Q: The target is a TetR family transcriptional regulator from Eubacteriales.

Its sequence is: MRDTKETILEKALALFSVKGYDGVSMSDIADAVGIKAASIYKHYSGKEDIFYTIVQRFEEKTESIFEPALPDGREYLDISRETLVYMIQQTFQVYAEEPFVSKCRKLFLISAFNREDIGNLYAKYFIVAPMQYQAAIFEIILKAKALEGRDTAMMAYHFYTPILILLQEYDYKNITMEEALKKIELLVTQFAEVYGL

The starting minibinder is: MFKSDRLMRLFFKLLRAYREAVKNGEDIEEALEDFLSELSDDLREAVVNALEKGKNAELILVMAVFQKIYGDDDDDSVREAIEEIEELA

This is the structural model for those sequences.
Amino acid sequence: MRDTKETILEKALALFSVKGYDGVSMSDIADAVGIKAASIYKHYSGKEDIFYTIVQRFEEKTESIFEPALPDGREYLDISRETLVYMIQQTFQVYAEEPFVSKCRKLFLISAFNREDIGNLYAKYFIVAPMQYQAAIFEIILKAKALEGRDTAMMAYHFYTPILILLQEYDYKNITMEEALKKIELLVTQFAEVYGL
Amino acid sequence: MFKSDRLMRLFFKLLRAYREAVKNGEDIEEALEDFLSELSDDLREAVVNALEKGKNAELILVMAVFQKIYGDDDDDSVREAIEEIEELA
Repeated sequence: MRDTKETILEKALALFSVKGYDGVSMSDIADAVGIKAASIYKHYSGKEDIFYTIVQRFEEKTESIFEPALPDGREYLDISRETLVYMIQQTFQVYAEEPFVSKCRKLFLISAFNREDIGNLYAKYFIVAPMQYQAAIFEIILKAKALEGRDTAMMAYHFYTPILILLQEYDYKNITMEEALKKIELLVTQFAEVYGL
Repeated sequence: MFKSDRLMRLFFKLLRAYREAVKNGEDIEEALEDFLSELSDDLREAVVNALEKGKNAELILVMAVFQKIYGDDDDDSVREAIEEIEELA
């Protein structure tokens, strides 16, 4: 069951995800909720408070700030490629279509060039952290296979970058979800073949 | 891949528990009770039945974890998850 504080957050996020942070006023949020703007101030100190509440929940839901507390990378050796592909496909669907997560991603992207602070959040969550995380996993996997010494940062770049591009292709309706999921399967399979994994 | 998170730790914890239960001839439903008790009754039943068959256990566990954390609780979402799990079993 949702209370007023949660409804404000959801309506604000919906507006932010279409118009960007600077394109939404407290009055717009109040109108979307169906209350007076003064009533929002019972729950939030202002638009920035609402925004950073959204950011905090994004971090919690995606666990983006808890990297790099990694599991034992040897566990990735114990699952099938089919299972790994499924995990990647499901995570892609979350970032592409999950109502809260996808709207946060769009908010960060739309606002990035107008707001350096928000652009830094986009880069952190969708570029820097994912590549560092993937490189750390490859370090563990390669050590387990006695293949240390490879450039794991570049491996992570080769692995992750096409998936990030697929998200943008999906956002601009250049690819369907079915096509994106099929490409992910091909990308992972070919990556594993090329790198001998 | 995408990030280290609670999803991955939960999945690997469950997979380890499942594999130990199978190795030791223990009851699978009991071994995974903490997680299974958090699922709807229909999804729980489908997951247990599928895991007891022993085929595609990894995928079945991944599907159950994603449904629990990101899935909708409505009847259509749960039914779709059950159909996928049963197809793999």

A: Every structure and every effect on binding discussed here is computed, not measured.

Q: What does Arg16Gln + Arg19Lys + Phe66Pro do to the starting binder?

A: It is expected to hurt badly, and the mutant has no reliable pose. In the starting binder, Arg16 forms a salt bridge with target Glu75, Arg19 hydrogen-bonds to the backbone of target Asp78, and Phe66 rests against target Gln90 and Thr91. Proline probably disrupts helix 4, but its effect cannot be separated from that of replacing the arginines in helix 1.

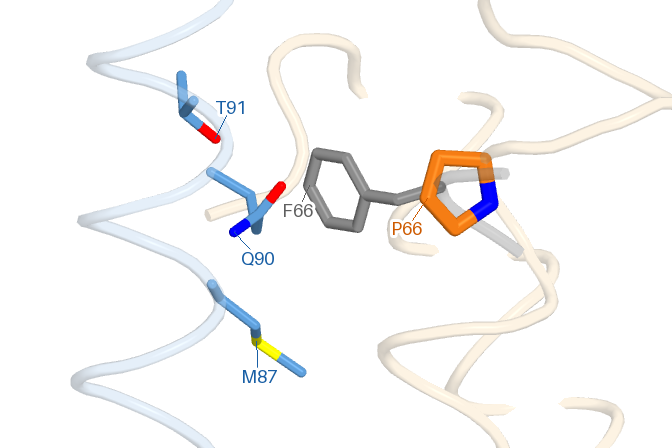
Phe66Pro, laid onto the earlier pose near target Met87, Gln90 and Thr91, with the old side chain gray, the new one orange and target residues blue. Each close-up shows one of several predicted models, with close polar atoms joined by dashes; the text goes by what most predictions agree on, which may be fewer bonds.

Q: How does Glu58Val fare?

A: The predicted loss is large. Binder Glu58, in helix 4, lies against target Ile79 and Thr83 and hydrogen-bonds to Ser80 and Thr83, including the Ser80 backbone. Valine's side chain cannot make such bonds, which may be why the mutant cannot be placed with confidence.

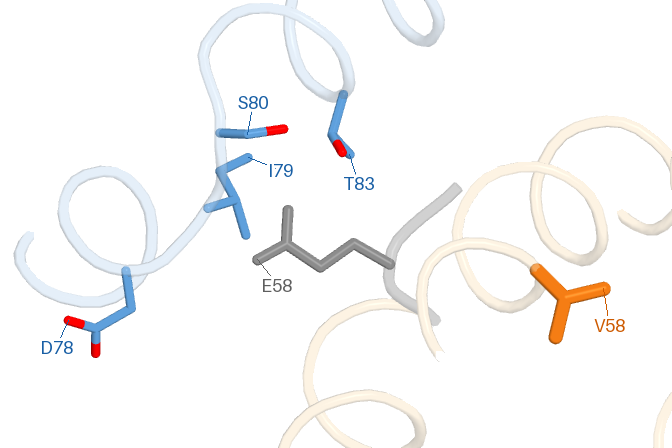
Glu58Val, laid onto the earlier pose beside target Ile79, Ser80 and Thr83.

Q: And Glu58Trp?

A: The predicted effect is strongly negative, again with no dependable pose. Tryptophan offers plenty of surface but cannot accept hydrogen bonds as a carboxylate does. With both small and large hydrophobic residues faring poorly, the polar bonds to target Ser80 and Thr83 look important.

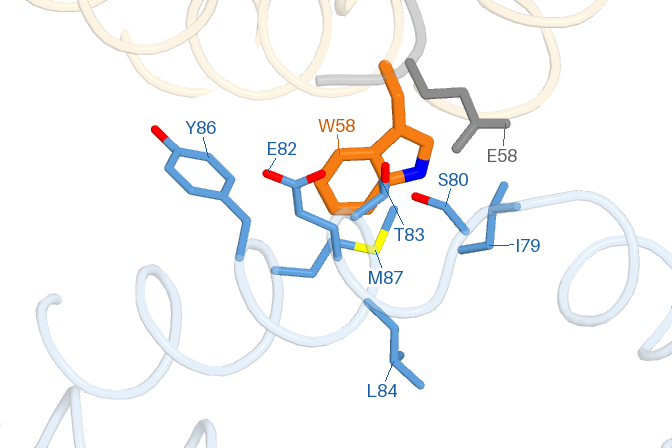
Glu58Trp, laid onto the earlier pose among target Ile79, Ser80, Thr83 and Tyr86.

Q: What about Met8Val?

A: It is predicted to be harmless, with no gain, so the starting design remains the incumbent, the best so far. Binder Met8 in helix 1 sits against target Tyr76 and Met87, while the shorter valine only grazes them and Tyr133. Binder Met1 also loses its backbone hydrogen bond to target Gln134. Close packing at position 8 appears dispensable.

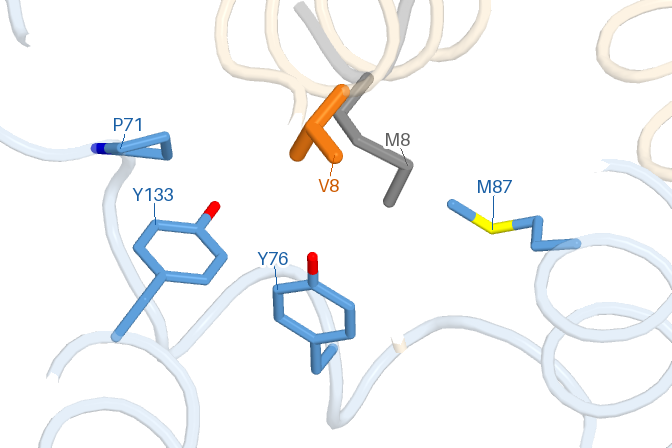
Met8Val with target Pro71, Tyr76, Met87 and Tyr133.

Q: What happens with Lys3Arg + Arg6Asp + Arg19Tyr?

A: The modelled interaction gets much weaker, and no clear pose emerges. Binder Lys3, in the opening loop, only brushes the target, but Arg6 has a backbone hydrogen bond to target Glu63, and Arg19 bonds to the backbone of target Asp78. Removing positive charges and adding a negative one near these acidic residues may be unfavorable, though no substitution is isolated.

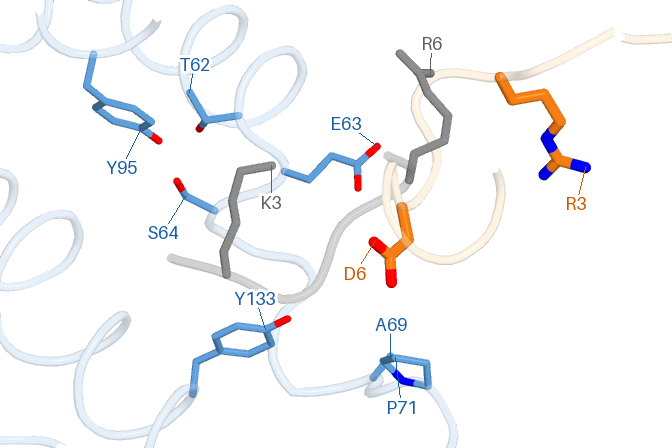
Lys3Arg + Arg6Asp, laid onto the earlier pose near target Glu63, Ala69, Tyr95 and Tyr133.

Q: What is the prediction for Val62Gln?

A: It is expected to hurt a great deal. Binder Val62 in helix 4 nestles against target Tyr86 and Met87. A longer, polar side chain probably fits this hydrophobic patch poorly, and the mutant's placement becomes uncertain.

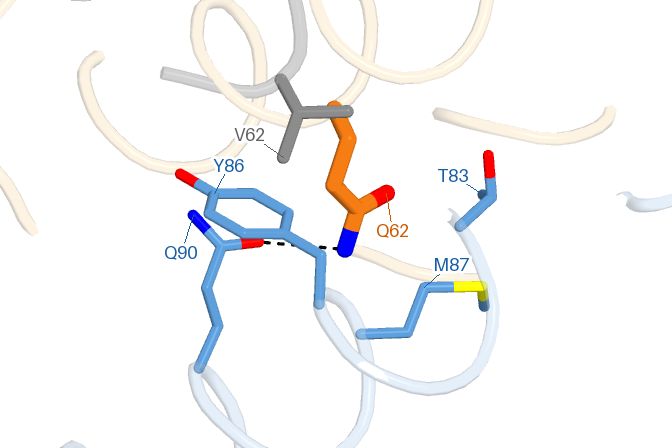
Val62Gln with target Thr83, Tyr86, Met87 and Gln90.

Q: How about Phe11Tyr + Phe12Tyr + Val62Glu?

A: This is a large predicted loss, without a trustworthy pose. In helix 1, binder Phe11 contacts target Ile79, Thr83 and Met87, while binder Phe12 contacts target Glu75, Tyr76 and Ile79. Every substitution adds polarity to a largely hydrophobic face. Given Val62Gln, the glutamate is a reasonable suspect, but the hydroxyls may contribute.

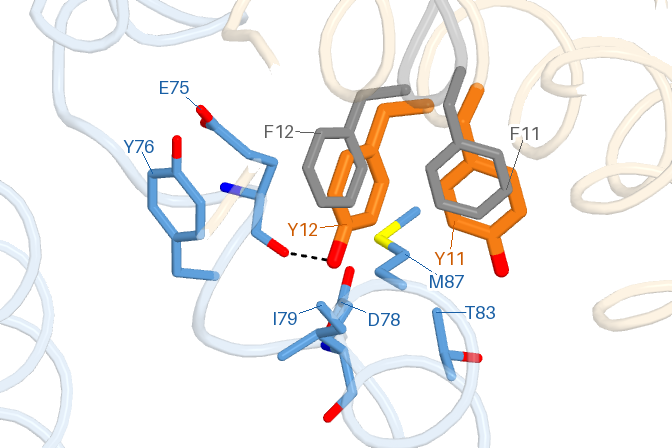
Phe11Tyr + Phe12Tyr with target Glu75, Tyr76, Ile79, Thr83 and Met87.

Q: And Arg9Tyr + Phe11Ile + Val62Glu?

A: It is predicted to be very harmful, leaving the pose unresolved. The mutant replaces binder Arg9, which hydrogen-bonds from helix 1 to the backbone of target Ala69, and removes the ring of binder Phe11. It also puts a charge at position 62 again, which could account for the result, although Val62Glu is not seen alone.

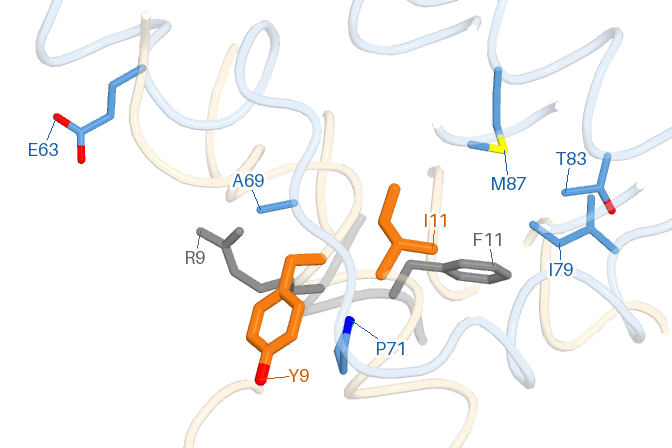
Arg9Tyr + Phe11Ile with target Ala69, Ile79, Thr83 and Met87.

Q: What happens with Lys3Leu + Arg9Ser + Ile69Val?

A: The modelled interaction gets much stronger, and this mutant becomes the incumbent. Where binder Lys3 only skims the surface, Leu3 settles against target Met87. Binder Ser9 gives up the bond to target Ala69 and lightly touches Leu70 and Pro71, while binder Val69 in helix 4 just reaches target Lys61.

Elsewhere, binder Asp5 now meets target Leu70, binder Tyr70 gains a backbone hydrogen bond to target Lys61, and binder Glu84 bonds to target Tyr86, which loses its packing with binder Met63. A hydrophobic residue beside target Met87 is a plausible reason for the gain, but the three substitutions share the credit and all carry forward.

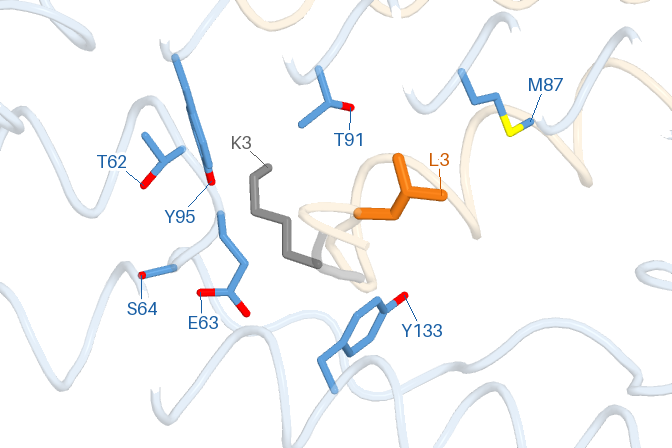
Lys3Leu with target Glu63, Met87, Tyr95 and Tyr133.

Q: What does Phe2Leu + Phe11Asp + Leu15Tyr do to that incumbent?

A: The predicted effect is sharply negative, with no convincing pose. Binder Phe2, in the opening loop, lies among target Thr91, Phe92, Tyr95, Tyr160 and Ile163, whereas binder Leu15 hardly reaches target Ile79. Aspartate at position 11 would bring a charge against target Ile79 and Met87, a likely cost that this mutant alone cannot establish.

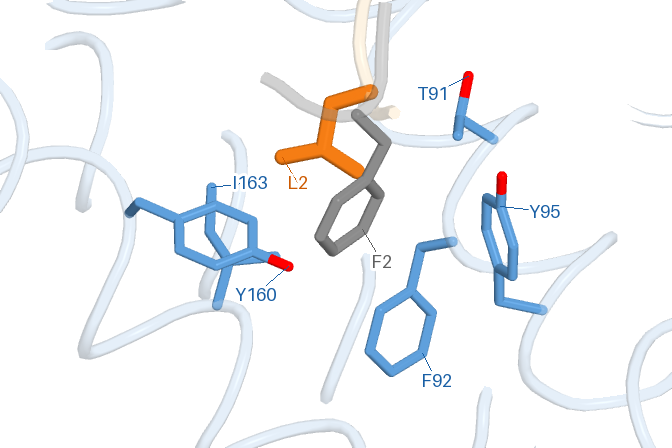
Phe2Leu with target Thr91, Phe92, Tyr95, Tyr160 and Ile163.

Q: How does Leu3Phe + Phe66Leu + Asp72Glu fare?

A: It is predicted to be harmful. Binder Phe3 actually reaches more of the target, adding Leu84, Ile88, Tyr133, Ile137 and Phe159 to Met87. However, binder Leu66 keeps target Gln90 and loses Thr91. Binder Glu72, in a loop, behaves like the aspartate, pairing with target Lys61 near the like charge of Glu98. The smaller residue at 66 may be costly, or the ring at 3 may fit awkwardly; more contacts do not guarantee a predicted gain.

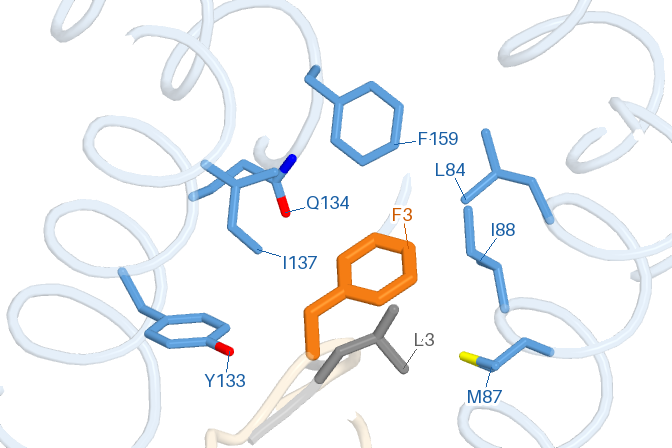
Leu3Phe with target Leu84, Met87, Ile88, Tyr133, Ile137 and Phe159.

Q: What about Phe2Leu alone?

A: The predicted effect is neutral, and the incumbent stays. Binder Leu2 keeps target Thr91 and Tyr95 and adds a backbone hydrogen bond to Thr91, while giving up Phe92, Tyr160 and Ile163. The ring seems optional, which points to Phe11Asp, Leu15Tyr or both in the earlier triple mutant.

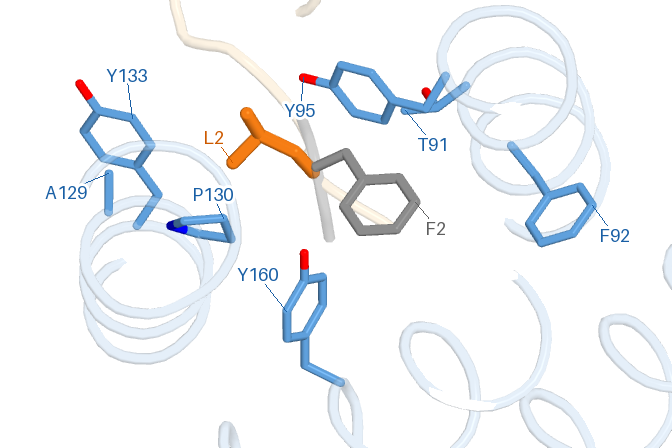
Phe2Leu with target Thr91, Phe92, Tyr95, Tyr133 and Tyr160.

Q: And Leu3Ile?

A: The modelled interaction is about unchanged, so leucine stays. Binder Ile3 contacts target Met87 and also Ile88, suggesting that either aliphatic shape suits this spot. Hydrogen bonds from binder Ser4, Tyr70 and Glu84 to target Tyr133, Lys61 and Gln90, respectively, disappear without evident net cost.

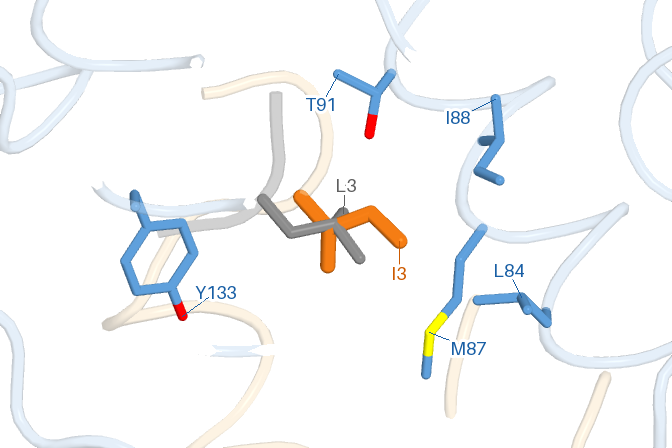
Leu3Ile with target Leu84, Met87, Ile88, Thr91 and Tyr133.

Q: What is the prediction for Ser4Asp + Phe11Lys + Glu84Asp?

A: It is expected to hurt severely, and the mutant finds no settled pose. In the incumbent, loop residue Ser4 has a backbone hydrogen bond to target Tyr133, and Glu84 in helix 5 bonds to target Tyr86 and Gln90. Since Leu3Ile sheds some of those bonds harmlessly, suspicion falls on the lysine facing hydrophobic target Ile79 and Met87, though it is not isolated.

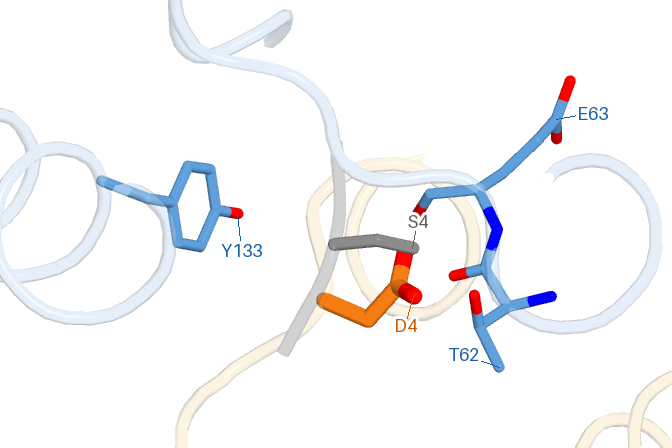
Ser4Asp with target Thr62, Glu63 and Tyr133.

Q: How about Ser9Gln + Arg19Val + Leu59Phe?

A: The predicted loss is large. Binder Gln9 only grazes target Ala69, and binder Val19 trades the hydrogen bond to the target Asp78 backbone for contact with Tyr76. In helix 4, binder Phe59 meets target Glu82, Thr83 and Tyr86 just as leucine does. Losing the arginine or crowding position 59 may matter, but the contacts do not clearly explain so large an effect.

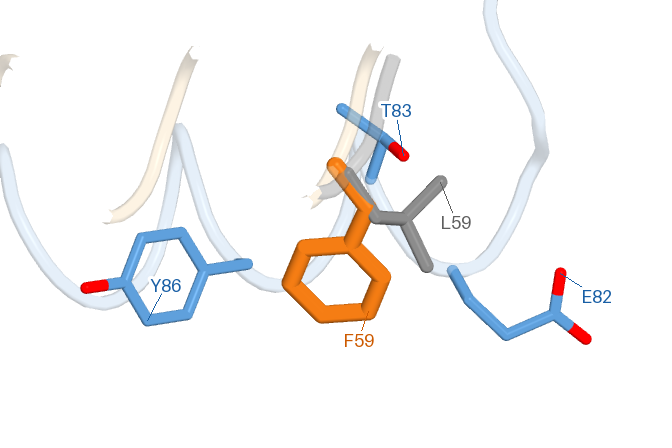
Leu59Phe, with the old binder laid onto the new pose, beside target Glu82, Thr83 and Tyr86.

Q: What does Tyr70Glu do?

A: The modelled interaction gets weaker. Binder Tyr70 in helix 4 lies against target Lys61 and Val94, with a backbone hydrogen bond to Lys61. Glutamate keeps only Val94 and forms no salt bridge with the lysine, while binder Phe66 loses target Thr91. This site seems to prefer a broad ring to a complementary charge.

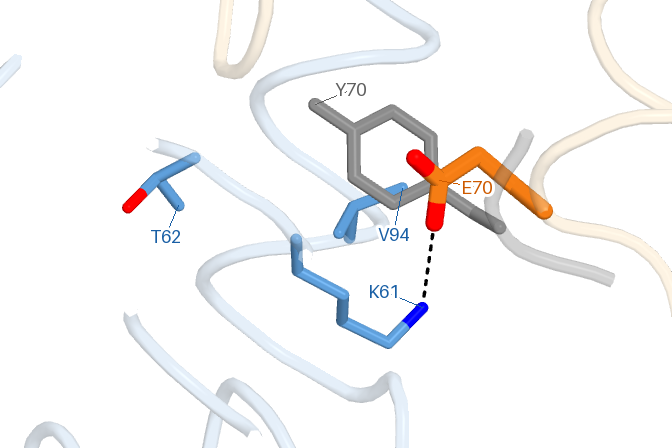
Tyr70Glu with target Lys61, Thr62 and Val94.

Q: How does Asp5Gly fare?

A: It is expected to help, and the mutant becomes the incumbent. Binder Asp5, at the start of helix 1, contacts target Leu70 and Tyr133 and hydrogen-bonds to the latter. Glycine keeps only the backbone bond to Tyr133, while binder Met1 gains contact with target Tyr95. Removing the side chain may let the opening loop settle better or avoid burying a charge, though the contacts leave the reason open.

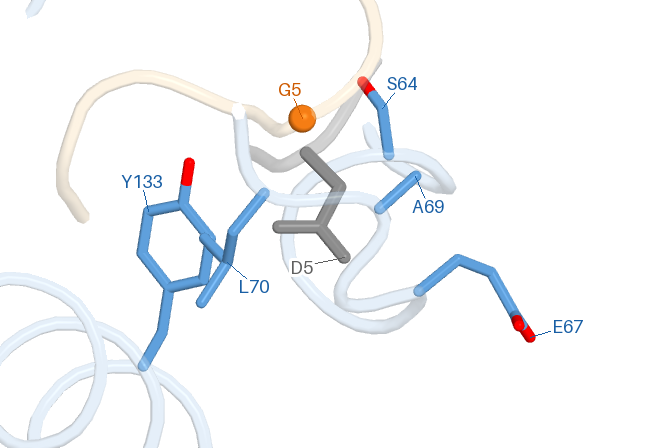
Asp5Gly with target Ser64, Glu67, Ala69, Leu70 and Tyr133.

Q: What about Leu15Arg?

A: It is predicted to be harmless but no better, so it is not kept. Binder Leu15 in helix 1 only brushes target Ile79, whereas arginine forms a salt bridge with target Asp78 and bonds to the Glu75 and Asp78 backbones. Meanwhile binder Arg19 switches from the Asp78 backbone to a salt bridge, and binder Glu58 loses target Ile79 and the Ser80 backbone. The gains and losses may cancel.

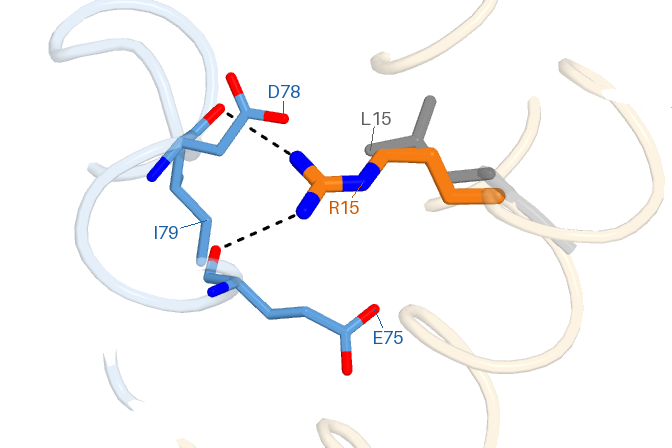
Leu15Arg with target Glu75, Asp78 and Ile79.

Q: Which design is best overall?

A: The incumbent carrying Lys3Leu + Asp5Gly + Arg9Ser + Ile69Val, a large predicted gain over the start with a confidently modelled interface.

Its sequence is: MFLSGRLMSLFFKLLRAYREAVKNGEDIEEALEDFLSELSDDLREAVVNALEKGKNAELILVMAVFQKVYGDDDDDSVREAIEEIEELA

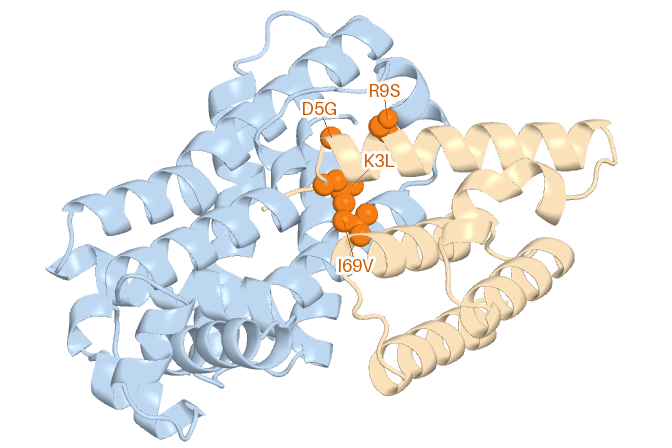
The whole final complex, with the target pale blue, the binder pale orange and side chains that differ from the start as orange spheres.

Q: What does this target want from a binder?

A: The predictions favor a hydrophobic face on helices 1 and 4 covering target Tyr76, Ile79, Tyr86 and Met87, supplied mainly by binder Phe11, Phe12, Leu59 and Val62. Beside it, they favor glutamate at 58 for hydrogen bonds to target Ser80 and Thr83, and rings at 66 and 70 against target Gln90, Thr91, Val94 and Lys61. Binder Arg16 and Arg19 meet the acidic edge at target Glu75 and Asp78. Single substitutions support the choices at 58, 62 and 70; the others rest on contacts and combined mutants.

Near the binder's N-terminus, the predictions favor phenylalanine or leucine at 2, leucine or isoleucine at 3 against target Met87, and glycine over aspartate at 5 beside target Tyr133. Position 8 tolerates valine, and 15 tolerates arginine.

They disfavor hydrophobic replacements at 58, polar residues at 62 and glutamate at 70, and probably also a charge at 11 or a proline within helix 4.